Redesigning a nanobody against acylphosphatase

The target was acylphosphatase from an unclassified Elusimicrobiota bacterium.

Target sequence: MMRLKLRISGSVQGVGYRFFMQGLARRQDLTGWVRNCSNGDVETEAQGQKERLEDFILQLEKGHPWAQVSKIMREPLPEKILEKGFEIRF

Starting nanobody, numbered sequentially along the chain: QVQLVESGGSLVQPGGSLRLSCAASGRTSSIVLLGWFRQAPGKEREFVAAIFPFIDLTNYADSAKGRFTLSRDNTKNTVYLQMNSLKPDDTAVYYCAALIKPSRGISDEDEFYWGQGTQVTVSS

Co-folded model of the target and the binder:
């Protein structure tokens, strides 16, 4: 079980990316949240099994046909106990 | 450029089942996401379920998981929401929604096209 903060840069807003991330996260049993940043990036904290998080990141980079991801920055975070679900923050 | 027509809303008893349909027409090749939201009286519109047609990804809200099934008919650009084990809390207007790939000169926010809605009422 690990937690990551991800910052996703590129052409990633206005294409349903946050809904795409929520669907992927739920399929991989990840908890956390996602939001749009004012500079055009998408930011997320995601928590779950290491292998599932790696698959999640791969799909974030390459799995959305209308998003163009230029960079994904990662930062390890402390785990959150009792976190449930994966929500979109506005 | 996309038109969405819902049908199937009705009055049902708790524990019952209902199937909603949404037919999409117009610029359907540009659809990024097609699915369902709902709005109960006095509450904000909330996500229920959606599919990303080109990557075969289906996403469900927690309230729908295990009880609702989204499916689609590729030949008719139609999605279906099968709702089982209905509860009074599922009472709402259900809206079909489509997110369209941006063409140019557009907002950086997701912009949905909406149907007119279909009423689902779960009551004894």
């Amino acid at each position: 079980m690990m937690r990551l903060k991800l910052r996703i840069s590129g052409s990633v807003q206005g294409v349903g990316y946050r809904f795409f991330m929520q669907g992927l996260a739920r399929r991989q049993d990840l908890t956390g949240w996602v939001r749009n940043c004012s500079n055009g990036d998408v930011e997320t904290e995601a928590q779950g099994q290491k292998e599932r998080l790696e698959d999640f990141i791969l799909q974030l980079e390459k799995g959305h046909p209308w998003a163009q991801v230029s960079k994904i920055m990662r930062e390890p975070l402390p785990e959150k106990i009792l976190e449930k679900g994966f929500e979109i923050r506005f | 450029q996309v038109q969405l027509v819902e049908s199937g809303g009705s009055l049902v008893q708790p524990g019952g089942s209902l199937r909603l349909s949404c037919a999409a027409s117009g610029r359907t090749s540009s659809i990024v996401l097609l699915g369902w939201f709902r709005q109960a009286p006095g509450k904000e519109r909330e996500f229920v379920a959606a599919i990303f047609p080109f990557i075969d990804l289906t996403n469900y809200a927690d309230s729908a998981k295990g009880r609702f099934t989204l499916s689609r008919d590729n030949t008719k650009n139609t999605v279906y929401l099968q709702m089982n084990s209905l509860k009074p809390d599922d009472t709402a207007v259900y809206y079909c929604a489509a997110l369209i790939k941006p063409s140019r000169g557009i907002s950086d926010e997701d912009e949905f096209y909406w149907g007119q809605g279909t009423q689902v009422t779960v009551s004894s």

All structures and binding outcomes here were computed, and none was measured in an experiment.

The first step was F112L in the binder's CDR3, where the phenylalanine lay against target F19. The change was predicted to be deleterious, and the starting design remained the incumbent. The variant could not be placed reliably on the target, but leucine is smaller and lacks a flat ring, so it may have covered F19 less well.

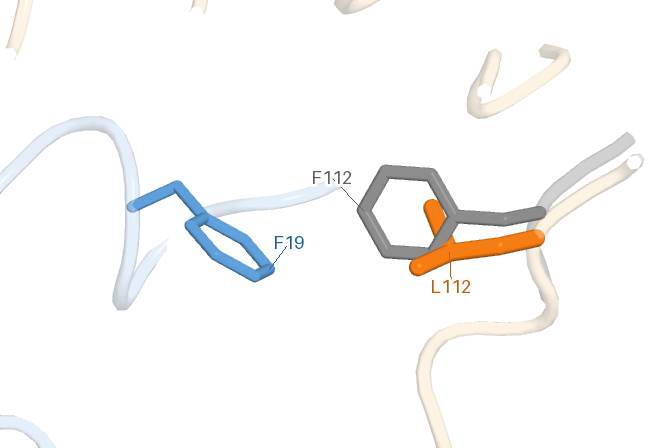
F112L beside target F19, with the old side chain in gray, the new one in orange and the target in blue. Here and below, any dashes link polar atoms that lie close in one sampled model; the description keeps to bonds found in a majority of the models.

The second step combined N59R in CDR2 with L99F and D110S in CDR3. Binder N59 had hydrogen-bonded to target Q22 and the F19 backbone and rested on G23, while binder L99 touched target V15. Binder D110 had formed a salt bridge with target R18 and hydrogen bonds to the backbone of V15 and G16. The variant was predicted to bind far more weakly and was dropped. Its pose was uncertain. Added bulk or the loss of the acid could have been responsible, but the changes could not be separated.

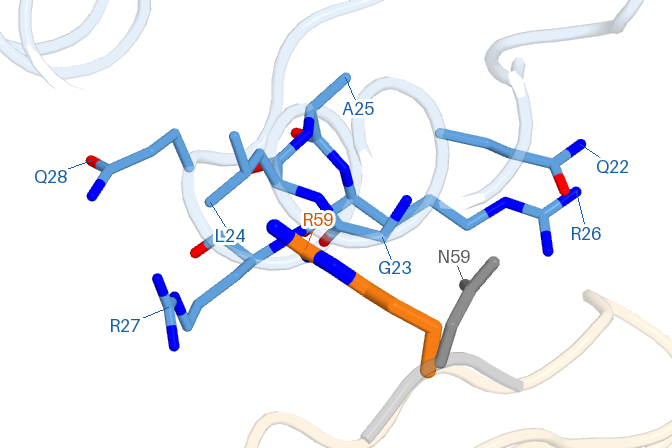
N59R near target Q22, G23 and R26, with the variant overlaid on the earlier design's pose.

Next came D110N alone, at the binder residue that engaged target R18 and the V15–G16 backbone. It was inferior by the score and was not kept. Again no dependable pose emerged. Asparagine has nearly the shape of aspartate without its charge, which suggests that the charge mattered: a carboxylate can pair with arginine while accepting hydrogen bonds from backbone amides.

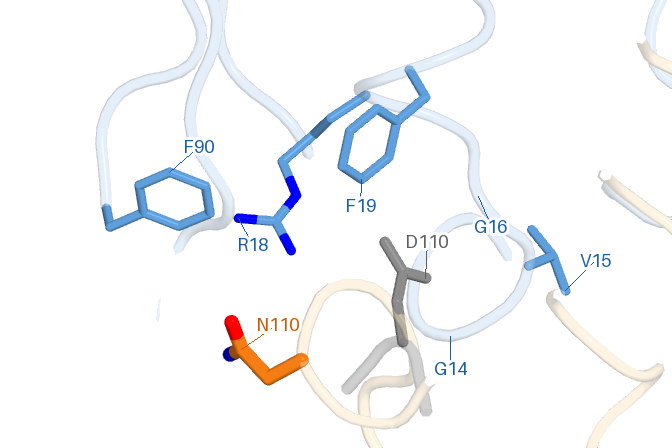
D110N near target V15, G16 and R18, with the variant overlaid on the earlier design's pose.

The fourth step, K101A, replaced a CDR3 lysine that leaned on target W66. This was predicted to be beneficial and gave a new incumbent. Alanine still touched W66, while binder F54 gained target F20 and H64, and binder L57 reached target R27. Removing a long, charged side chain from beside the tryptophan probably let CDR2 settle closer.

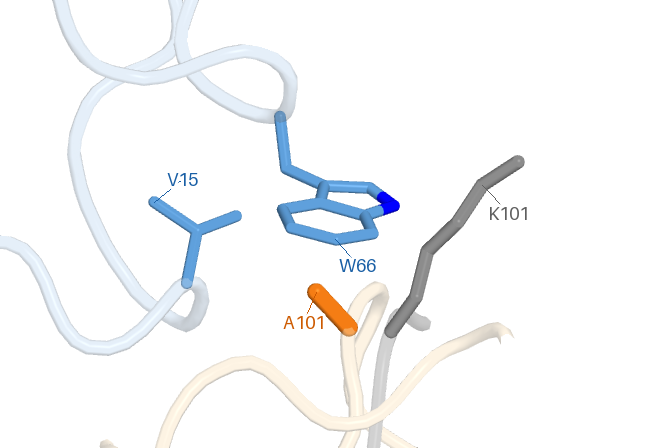
K101A with target V15 and W66.

S107K then changed a CDR3 serine that only grazed target G14. It was predicted to be neutral, so the incumbent stood. The lysine brushed target Q13 and G14, probably too lightly to matter. Binder K65 was no longer close to the similarly charged target R26, with no evident benefit.

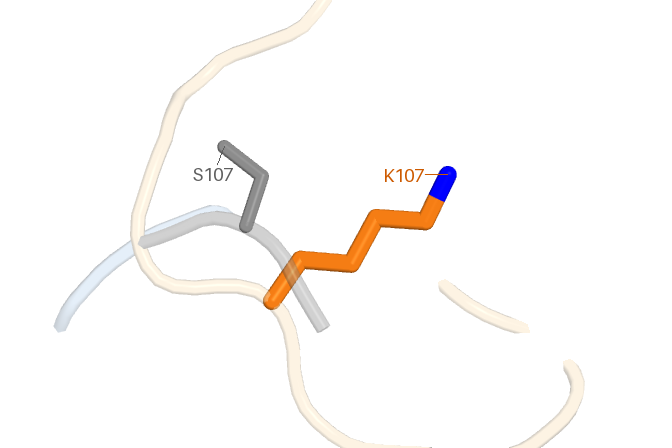
S107K, with no target residue near enough to draw.

The sixth step brought together V32I in CDR1, F52L in CDR2 and D108N in CDR3. Binder V32 had touched target W66, binder F52 had lain against target F19 and F20, and binder D108 had shared a backbone hydrogen bond with target G14. The variant was predicted to bind more tightly, and all three changes were carried forward. I32 spanned target V15 and W66, L52 retained only F20, and N108 rested against Q13, while binder L99 lost a contact with target G16. Isoleucine's extra carbon may have filled the space between two hydrophobic loop residues, although no change could be credited individually.

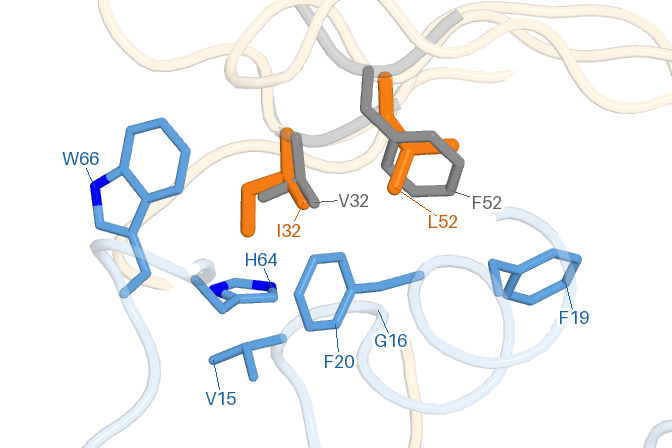
V32I and F52L among target V15, F19, F20 and W66.

F54I altered the CDR2 ring that contacted target F20, H64, P65 and W66. It was predicted to be deleterious and was discarded. Isoleucine kept only P65 and W66. Binder I55 and L57 picked up target P65 and F20 respectively, but L57 lost R27. A short, branched side chain apparently could not span this patch as a ring did.

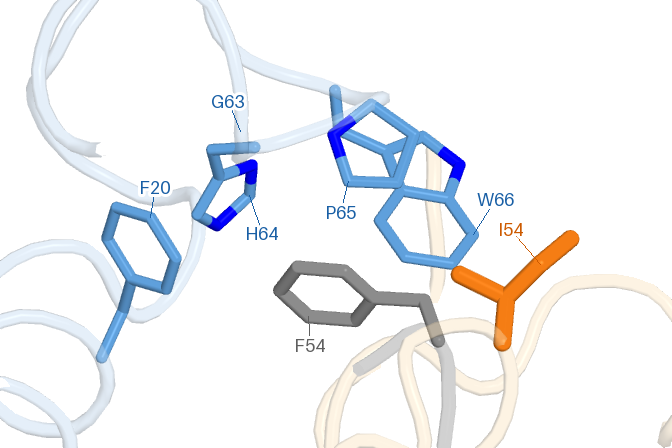
F54I with target F20, H64, P65 and W66.

The eighth step was N59T. In the incumbent, this binder asparagine hydrogen-bonded to target Q22 and R26 and sat against G23. The variant was superior by the score and took over. Threonine gave up R26 but kept the bond to Q22, added one to the G23 backbone and touched F19. Binder L52 regained target F19, and framework F47 reached target F90. With both a hydroxyl and a methyl group, threonine probably suited this boundary between polar and aromatic surface on the helix.

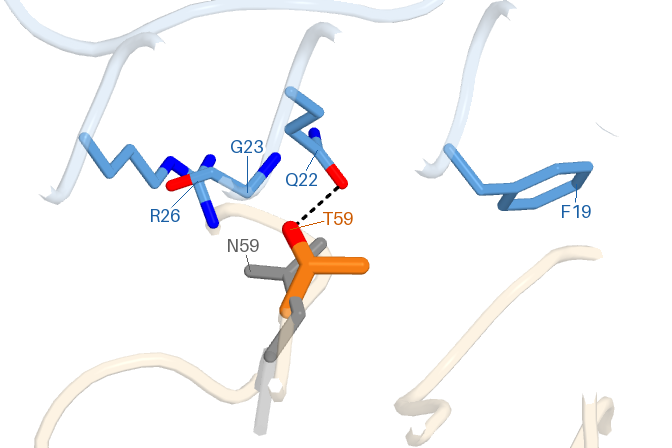
N59T with target F19, Q22, G23 and R26.

I32Y followed, at the CDR1 position lying against target V15 and W66. It was predicted to be strongly deleterious, and isoleucine stayed. Tyrosine kept both contacts and even hydrogen-bonded to the V15 backbone. However, binder L52 lost target F19 and binder F54 lost target F20 and H64, although binder I55 gained F20. The large ring likely displaced CDR2, at a cost the new hydrogen bond could not repay.

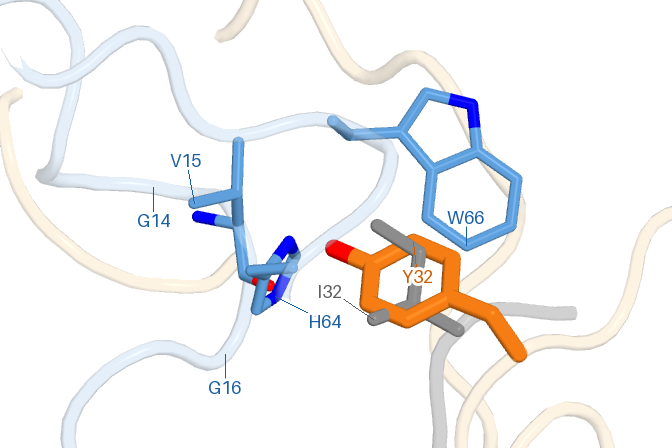
I32Y with target V15, H64 and W66.

The tenth step made three reversions, I32V, L52F and T59N. Binder I32 had bridged target V15 and W66, L52 had covered F19 and F20, and T59 had touched F19 while bonding to Q22 and G23. The variant was predicted to bind more weakly and was set aside. Valine lost target V15, phenylalanine kept F19 and F20, and asparagine touched G23 and bonded to R26. Framework F37 and F47 both lost target F19, and F47 also lost F90. Poorer enclosure of F19 was a plausible cause, and the result agreed with the earlier gain from N59T alone.

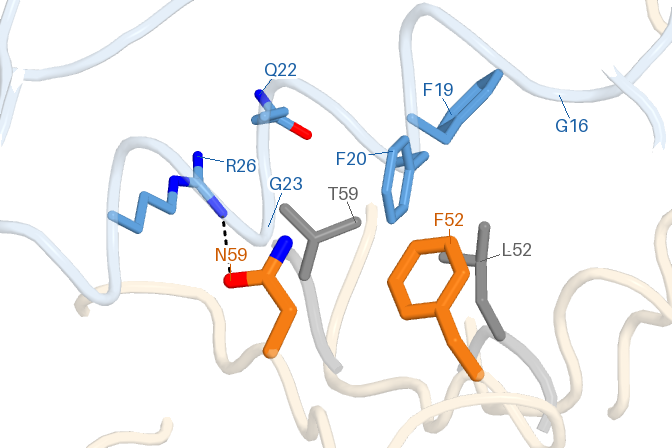
T59N and L52F with target F19, F20, Q22, G23 and R26.

F54W came next, enlarging the binder ring that met target F20, H64, P65 and W66. It was predicted to be neutral and was not adopted. Tryptophan preserved all these contacts and added G63, while binder N108 lost target Q13 and G14. The patch seemed to accept either aromatic ring, with the gain perhaps offset by the loss in CDR3.

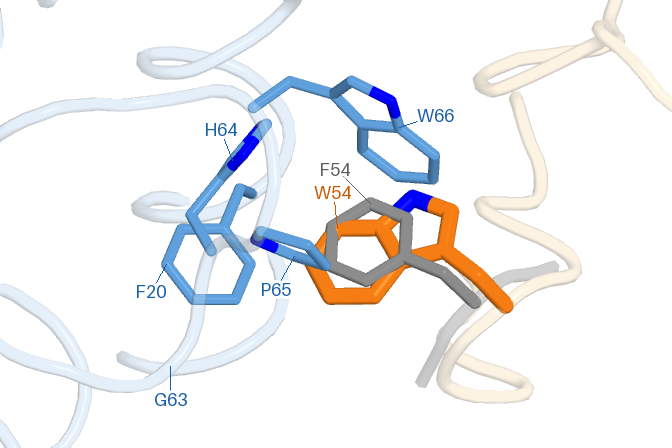
F54W with target F20, G63, H64, P65 and W66.

The twelfth step tried S107K on the current incumbent, whose serine had no persistent contact with the target. The score was essentially unchanged, and serine remained. Lysine again skimmed target Q13 and G14, and binder N108 lost its backbone bond to G14. This edge of the interface appeared to contribute little.

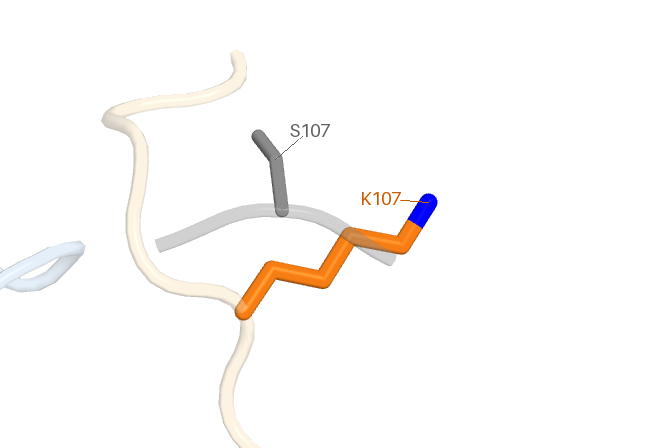
S107K, shown without target residues because none lay close enough.

I106P changed the neighboring CDR3 residue, which also made no lasting contact with the target. The predicted effect was neutral, leaving the incumbent in place. Proline likewise stayed clear of the target, and any stiffening of the loop brought no apparent advantage.

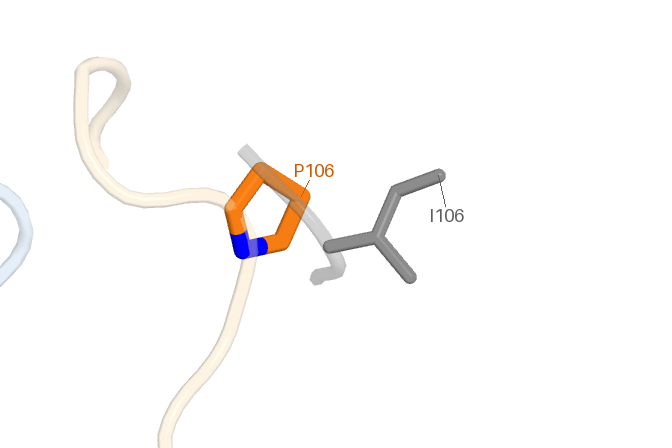
I106P, with no target residue in drawing range.

N108F replaced the CDR3 residue that touched target Q13 and shared a backbone hydrogen bond with G14. The variant was about level by the score and was not retained. Phenylalanine exchanged those contacts for one with target G40, and binder P102 reached target V15. The trade seemed roughly even.

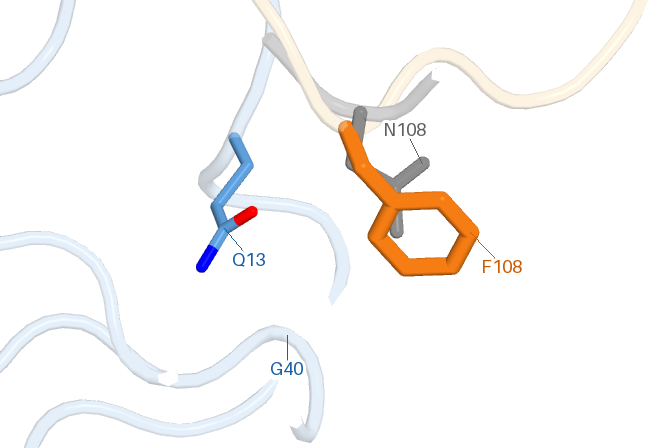
N108F with target Q13 and G40.

The fifteenth step combined F54W, I100L, I106P and S107K. Binder F54 had covered target F20 and H64 through W66, whereas the three CDR3 residues had no stable contacts. The combination was predicted to be beneficial and became the incumbent. W54 added target G63, P106 now touched S11, K107 grazed Q13 and G14, and L100 made no lasting contact. Binder P102 gained target V15 and W66, while N108 lost Q13 and G14. Three of these changes had been neutral singly, and I100L was never tried alone. The gain may have come from a reshaped CDR3, through I100L or the changes acting together.

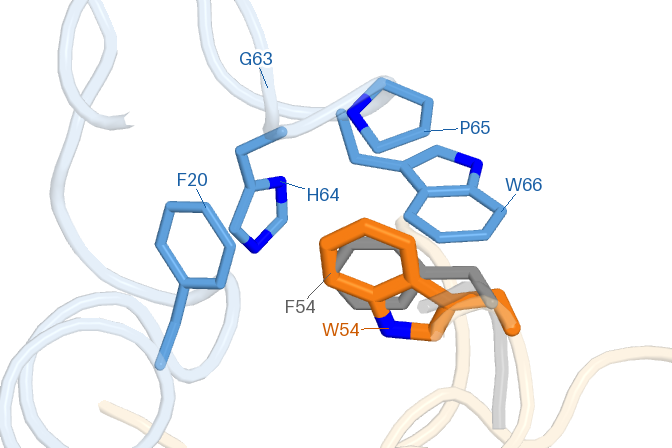
F54W against target F20, G63, H64, P65 and W66.

The sixteenth step introduced L57Q, T59P and K107L. Binder L57 had lain along target F20, G23, L24 and R27, T59 had touched F19 and bonded to Q22 and G23, and K107 had brushed Q13 and G14. The variant was predicted to bind much more weakly and was rejected. Q57 kept only G23 and bonded to the L24 backbone, while P59 touched F19 and Q22 without hydrogen bonds. Binder D56 lost its backbone bond to target R27. New contacts from the L107 backbone to target G14 and from binder I55 to target F20 did not compensate. A loosened hold on the helix was the likely cause, though the blame could not be assigned to one change.

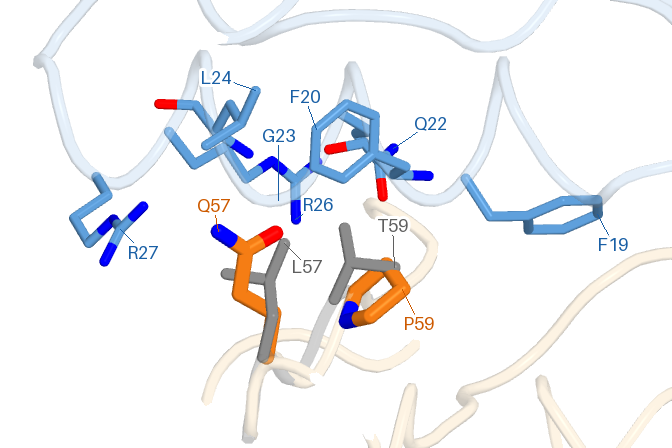
L57Q and T59P along target F19, F20, Q22, G23, L24 and R27.

The best design was therefore that of step fifteen, far superior to the start by the score and with a confidently predicted interface. It carried V32I, F52L, F54W, N59T, I100L, K101A, I106P, S107K and D108N.

Final sequence: QVQLVESGGSLVQPGGSLRLSCAASGRTSSIILLGWFRQAPGKEREFVAAILPWIDLTTYADSAKGRFTLSRDNTKNTVYLQMNSLKPDDTAVYYCAALLAPSRGPKNEDEFYWGQGTQVTVSS

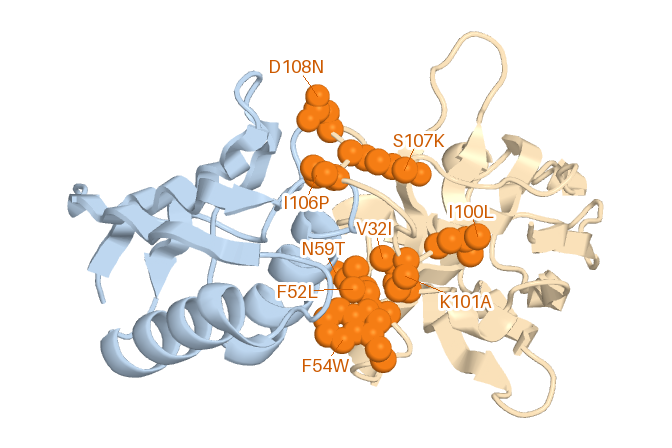
The final complex, with the target in pale blue, the binder in pale orange and side chains differing from the start as orange spheres.

The predictions favored a binder that enclosed target F19 with hydrophobic side chains, supplied by L33, F37, F47, L52 and F112, with the ring at 112 preferred to leucine. They favored an aromatic residue at binder position 54 over target F20 and H64–W66, a medium aliphatic residue at 32 between target V15 and W66, and alanine at 101. Along the target helix, the preferred designs had leucine at 57 and threonine at 59. Binder D110 supplied a negative charge for target R18 and the adjoining loop backbone, and binder D62 paired with target R26 but was never varied. Binder positions 106–108 tolerated the single changes tried. The predictions argued against neutralizing 110, putting tyrosine at 32 or shrinking 54, and, less directly, against a polar residue at 57 or proline at 59.